Substitutions in a minibinder against Photorhabdus Immunity protein 42

An isoleucine on a β-strand lay within the site examined here on Immunity protein 42 of a Photorhabdus polymorphic toxin system, among other strand residues and adjoining loops. All structures and binding outcomes below were computed, and no affinity measurement supports them.

Target sequence: MIYGLPDEFAVTYEVCESSEDEYWQYGIFNFVIDDVIVPAIGSNYTLHMVINHLKDSLMEFPLCKKIDTSLLSKNKEIMEFIAHSHHILLDTDDDDGLEFPEMEQQGIDLTPVEFTDVGFYIFYYITSNSEDEFIIYTCDRGLTVEIKRLKKNTVKNVIEQLPRFKNI

Starting binder, 64 residues: SSEDVEEFVEELVREAREEYGLRVDLEKALGMEEEGLYQFVKMVIELMEKRREQRRRERREKRQ

In the starting model, helix 3 of the binder lay across target Ile28 and its neighbours, while a binder loop paired with the target backbone at Asp35 and Ile37. Each mutant was made from the running best and compared with it. Target residues are labelled as such, and all others belong to the binder.

(1) E33P replaced a loop glutamate that had no lasting contact with the target. Against the starting design, predicted binding was judged far better. Pro33 rested on target Gly42, and Leu47 and Arg51 reached target Pro6, although Lys28 lost a hydrogen bond and Phe40 some packing. Proline may have stiffened the loop while removing a negative charge near an acidic target. E33P was carried forward.

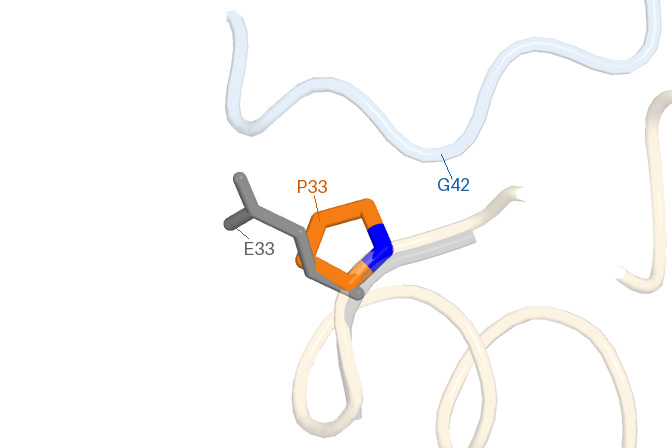
E33P beside target Gly42, with the old side chain gray, the new one orange and target residues blue. Here and below, any dashes link polar atoms that lie close in one sampled model; the text counts only contacts that most of the models share.

(2) L22N altered a loop leucine that lay against target Asp35. It produced far weaker predicted binding. The mutant could not be placed reliably on the target, so its contacts were unknown. Leucine's nonpolar bulk may have braced the loop where the two backbones paired.

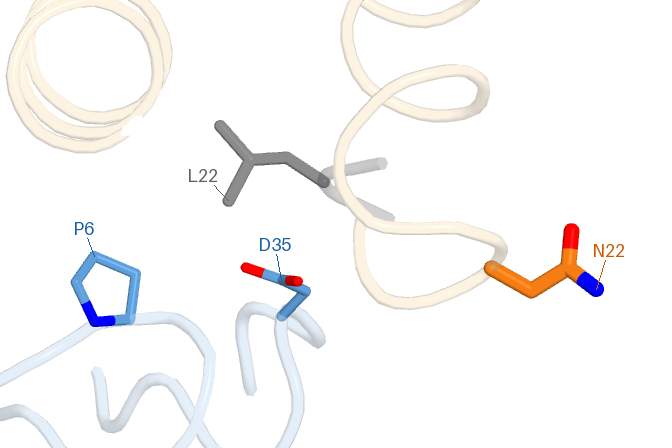
L22N, overlaid on the earlier pose, with target Pro6 and Asp35.

(3) R23E reversed the charge of a loop arginine that paired its backbone with target Asp35 and Ile37, touched target Val36 and hydrogen-bonded to the backbone of target Asp34. Taken on its own, it appeared to disfavor binding strongly in the model. Glu23 kept the pairing and packing but lost the bond to target Asp34. Glutamate's side chain cannot donate such a bond, and the nearby aspartates probably repelled it.

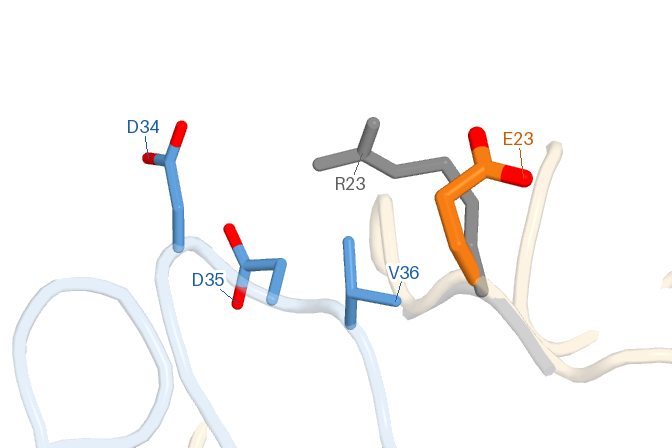
R23E with target Asp34, Asp35 and Val36.

(4) Q39Y changed a helix 3 glutamine that contacted target Glu14, Cys16 and Ile28 and hydrogen-bonded to the backbone of target Val15. The predicted affinity trailed that of the running best. Tyr39 kept the packing and bonded to the backbone of target Cys16 instead. Lys28 and Phe40 recovered contacts, while Arg51 lost its packing against target Asp35. These mixed changes did not explain the decline, though the hydroxyl-bearing ring may have fitted awkwardly.

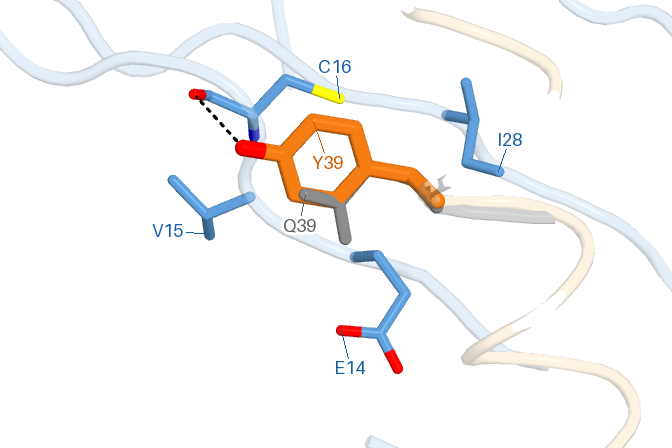
Q39Y with target Glu14, Val15, Cys16 and Ile28.

(5) F40W enlarged a helix 3 phenylalanine that sat on target Ile28. It was predicted to weaken binding greatly. No dependable bound arrangement emerged. The indole was perhaps too large for the space between the helix and the target.

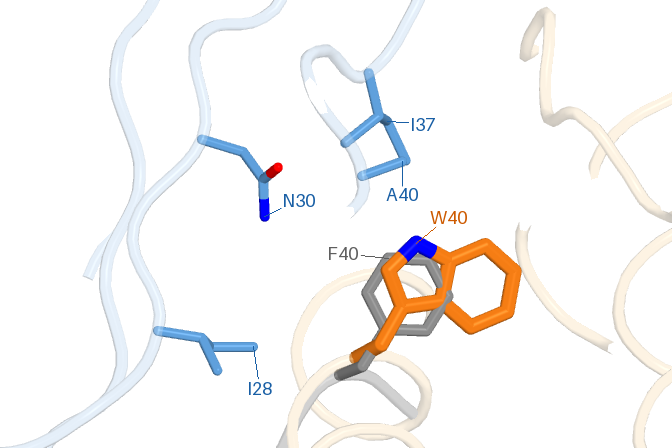
F40W with target Ile28, Asn30, Ile37 and Ala40.

(6) K50R exchanged a helix 3 lysine lying against target Pro6 for another basic residue. Compared with the running best, its modelled binding was judged far worse. Arg50 left that proline to touch target Ile2 and bond to the backbone of target Gly4, and Arg51 lost its packing against target Pro6 and Asp35. Since the charge was conserved, the broader guanidinium group probably disturbed the local fit.

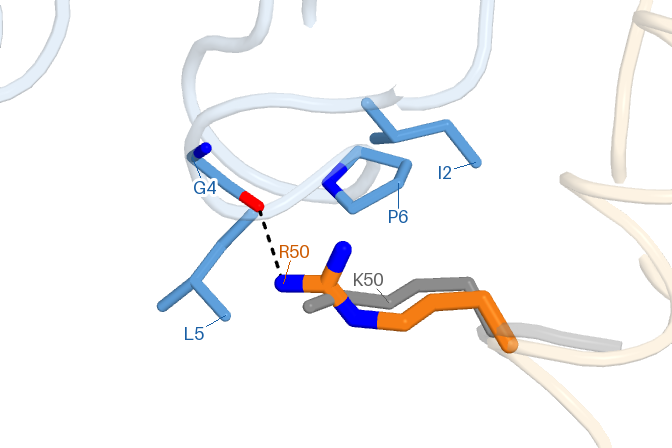
K50R with target Ile2, Gly4, Leu5 and Pro6.

(7) K28H replaced a helix 2 lysine that touched target Ala40. The computed result was much weaker binding. His28 kept that contact, reached target Ile41 and bonded to the backbone of target Pro39, while Pro33 parted from target Gly42. The contacts alone did not account for so large a loss, but a shifted loop or the missing positive charge may have contributed.

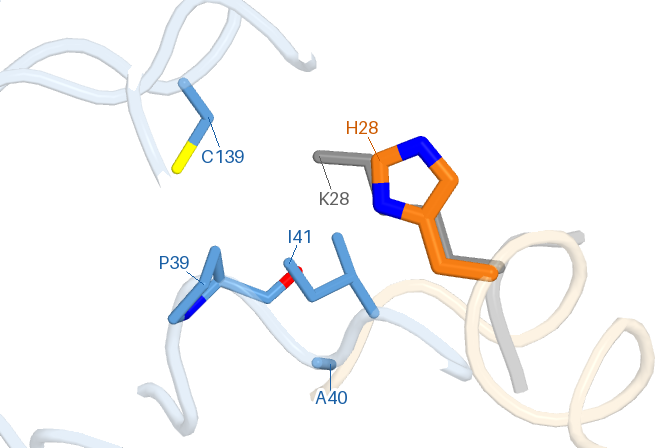
K28H with target Pro39, Ala40, Ile41 and Cys139.

(8) G36I added a side chain to helix 3 where glycine had only grazed target Ile28 and Gly42. By itself, the substitution appeared to favor binding in the prediction. Ile36 settled against target Ile28, Gly42 and Asn44. Lys28 regained its bond to the backbone of target Pro39, and Phe40 again met target Ile37 and Ala40, although some packing against target Glu14 and Ile41 was lost. Isoleucine probably filled a gap, and replacing glycine may also have steadied the helix. G36I joined E33P in the running best.

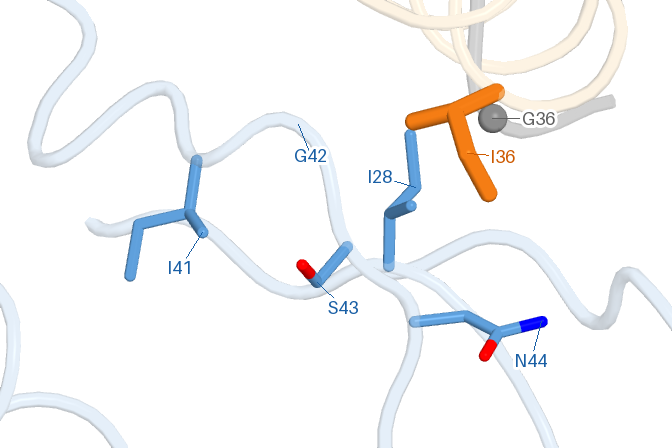
G36I with target Ile28, Ile41, Gly42, Ser43 and Asn44.

(9) M43N shortened a helix 3 methionine that spread over target Thr12, Tyr13, Glu14, Ile28 and Asn30. Its expected affinity fell far below that of the running best. Asn43 hydrogen-bonded to target Thr12 and Glu14 but packed only against the threonine, and Lys42 gained a salt bridge to target Glu14. The new polar interactions apparently could not replace broad coverage of the strands by a long, flexible, nonpolar side chain.

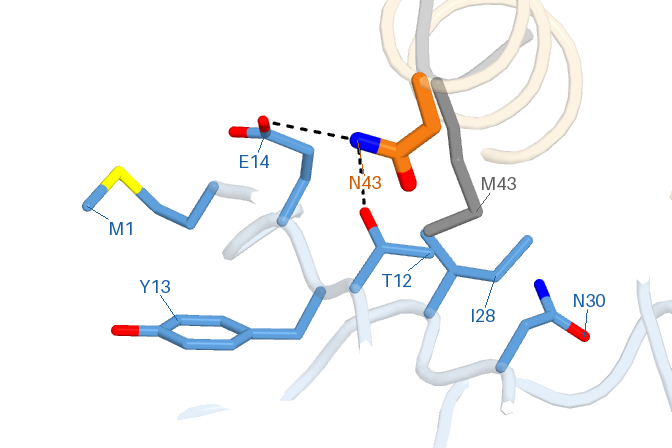
M43N with target Met1, Thr12, Tyr13, Glu14, Ile28 and Asn30.

(10) R57E reversed a charge late in helix 3, where arginine made no persistent target contact. It left predicted binding about unchanged and was not retained. Glu57 also stayed clear of the target, which probably explained why its charge mattered little.

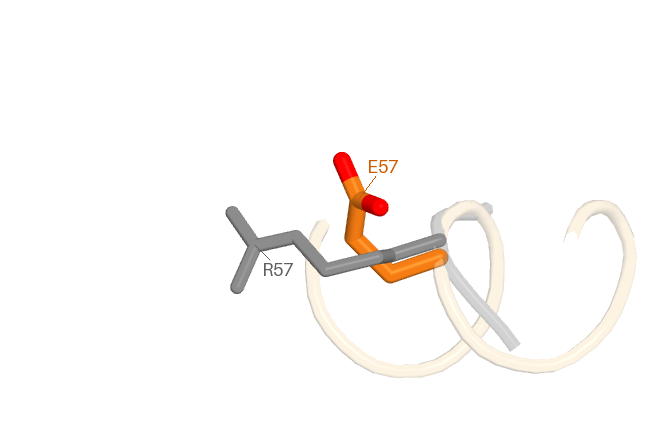
R57E, with no target residue near enough to be drawn.

(11) K50Y put an aromatic ring in place of the lysine resting on target Pro6. Its computed binding was judged worse than that of the running best. Tyr50 touched target Ile2 and Pro6 and bonded to the backbone of target Gly4, but Leu47 lost target Pro6 and Ile36 lost target Ile28. As with arginine, a bulkier group here seemed to gain a hydrogen bond at the expense of packing elsewhere.

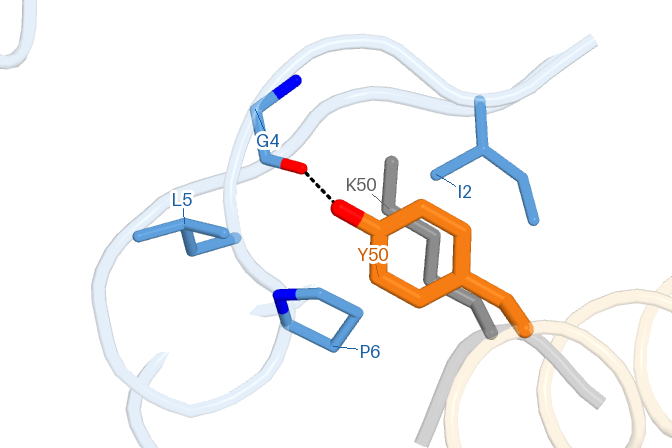
K50Y with target Ile2, Gly4, Leu5 and Pro6.

(12) E10R changed a helix 1 glutamate with no stable contact across the interface. It produced essentially unaltered binding in the model and was not kept. Arg10 likewise found no partner, suggesting that positive charge away from the site offered little, even against an acidic target.

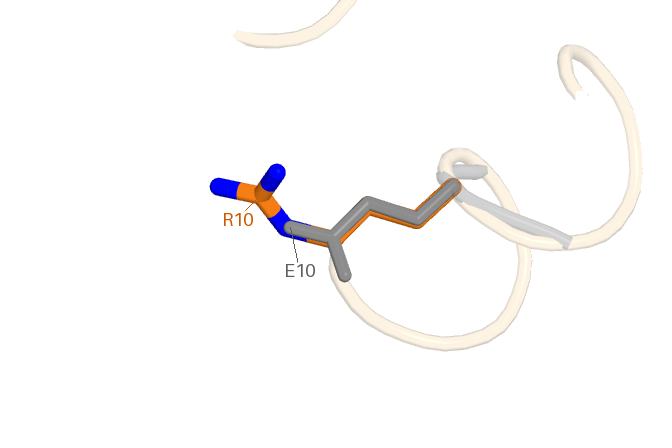
E10R, with no target residue within drawing range.

(13) L22S placed a small polar residue where leucine had leaned on target Asp35. Taken alone, it was predicted to disfavor binding heavily. As with asparagine, the model gave no trustworthy placement. Both results pointed to a need for hydrophobic bulk here, whether for the interface or for the binder's own fold.

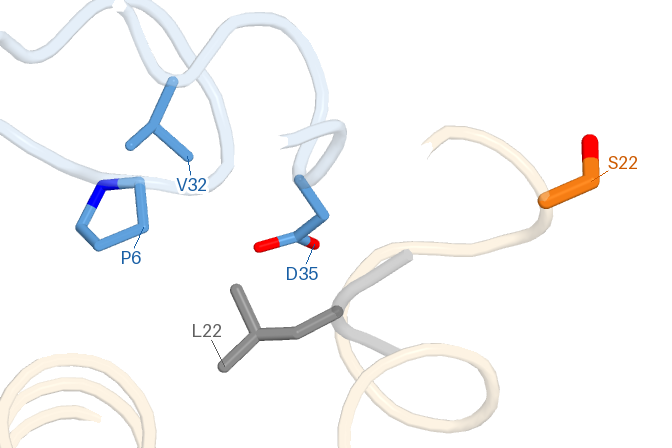
L22S, overlaid on the earlier pose, with target Pro6, Val32 and Asp35.

(14) M43G removed the side chain covering target Thr12, Tyr13, Glu14, Ile28 and Asn30. The modelled affinity trailed that of the running best by a wide margin. The binder's position on the target became uncertain. Glycine presumably left a cavity and loosened the helix, and the result agreed with M43N in suggesting that methionine's packing was important.

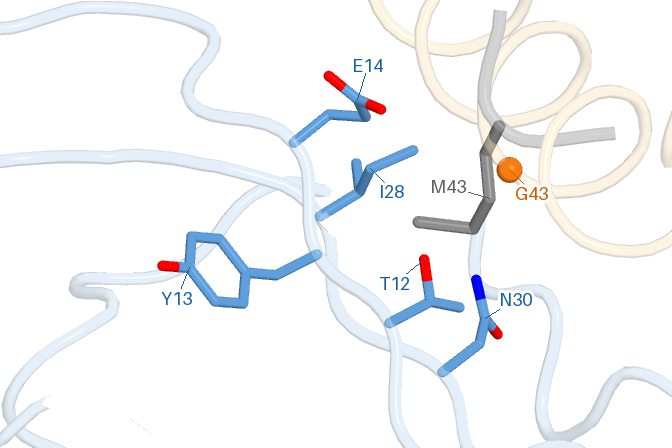
M43G, overlaid on the earlier pose, with target Thr12, Tyr13, Glu14, Ile28 and Asn30.

(15) R23A truncated the arginine that ran alongside target Asp34 to Ile37. It sharply weakened predicted binding. No well-defined complex was obtained, although alanine could in principle keep the backbone pairing. Because a neutral replacement also fared badly, repulsion was unlikely to be the whole explanation for R23E, and the arginine side chain itself probably helped anchor the loop.

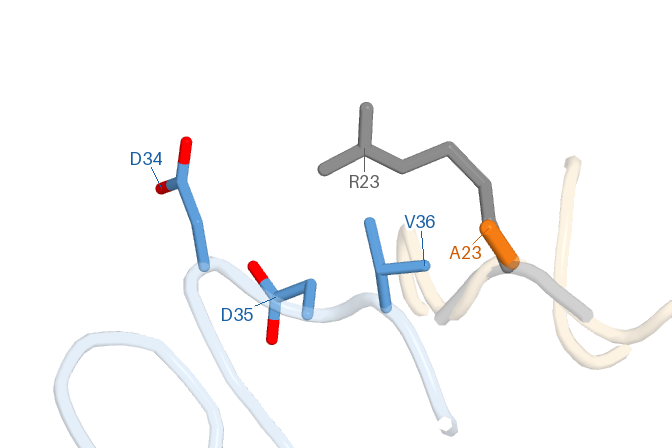
R23A with target Asp34, Asp35 and Val36.

(16) G31A/E34P/Q39F changed Gly31 in helix 2 and Glu34 at the start of helix 3, neither in regular contact with the target, together with Gln39, which then touched target Cys16 and Ile28. Against the running best, predicted binding was judged better. Phe39 kept those contacts and added target Glu14, with which Lys42 gained packing and a salt bridge. Ala31 and Pro34 remained off the interface but may have stabilized their helices. Phenylalanine offered a ring without the hydroxyl of the earlier tyrosine, yet the backgrounds differed and no mutant isolated any of these substitutions, so none could be credited alone. All three were carried forward.

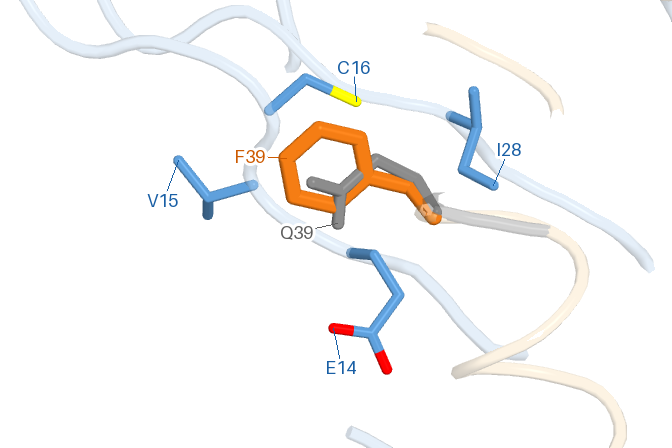
Q39F with target Glu14, Val15, Cys16 and Ile28.

The best design overall was G31A/E33P/E34P/G36I/Q39F. It was predicted to bind far better than the starting design, and its interface was modelled with confidence.

Final sequence: SSEDVEEFVEELVREAREEYGLRVDLEKALAMPPEILYFFVKMVIELMEKRREQRRRERREKRQ

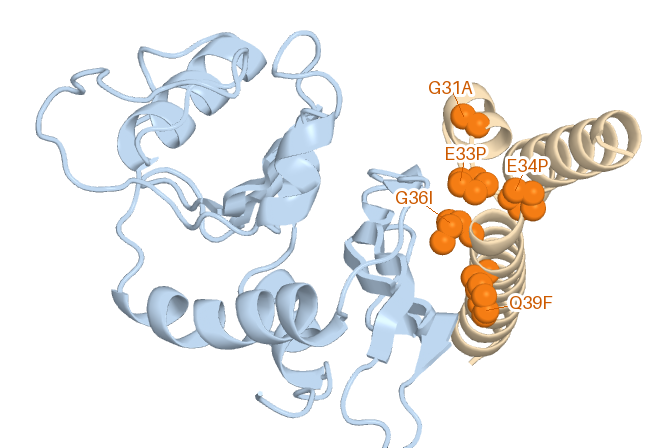
The whole final complex, with the target pale blue, the binder pale orange and side chains that differ from the start as orange spheres.

The predictions favored a nonpolar helix face over target Ile28 and the surrounding strands. This face carried a branched Ile36, a phenylalanine rather than tryptophan at position 40 and a long, flexible Met43, alongside Leu47, which was never varied. Phe39 was supported only in combination with Ala31 and Pro34. In the loops, the models preferred hydrophobic Leu22 and basic, hydrogen-bonding Arg23 beside target Asp34 and Asp35, and a rigid Pro33 against target Gly42. Lysine was preferred to histidine at position 28, and to arginine or tyrosine at position 50. Charge reversals at positions 10 and 57 made little predicted difference. The changes to avoid, by these predictions, were small or polar residues at positions 22 and 43, loss of Arg23, tyrosine at position 39, and new hydrogen bonds obtained at the cost of existing packing.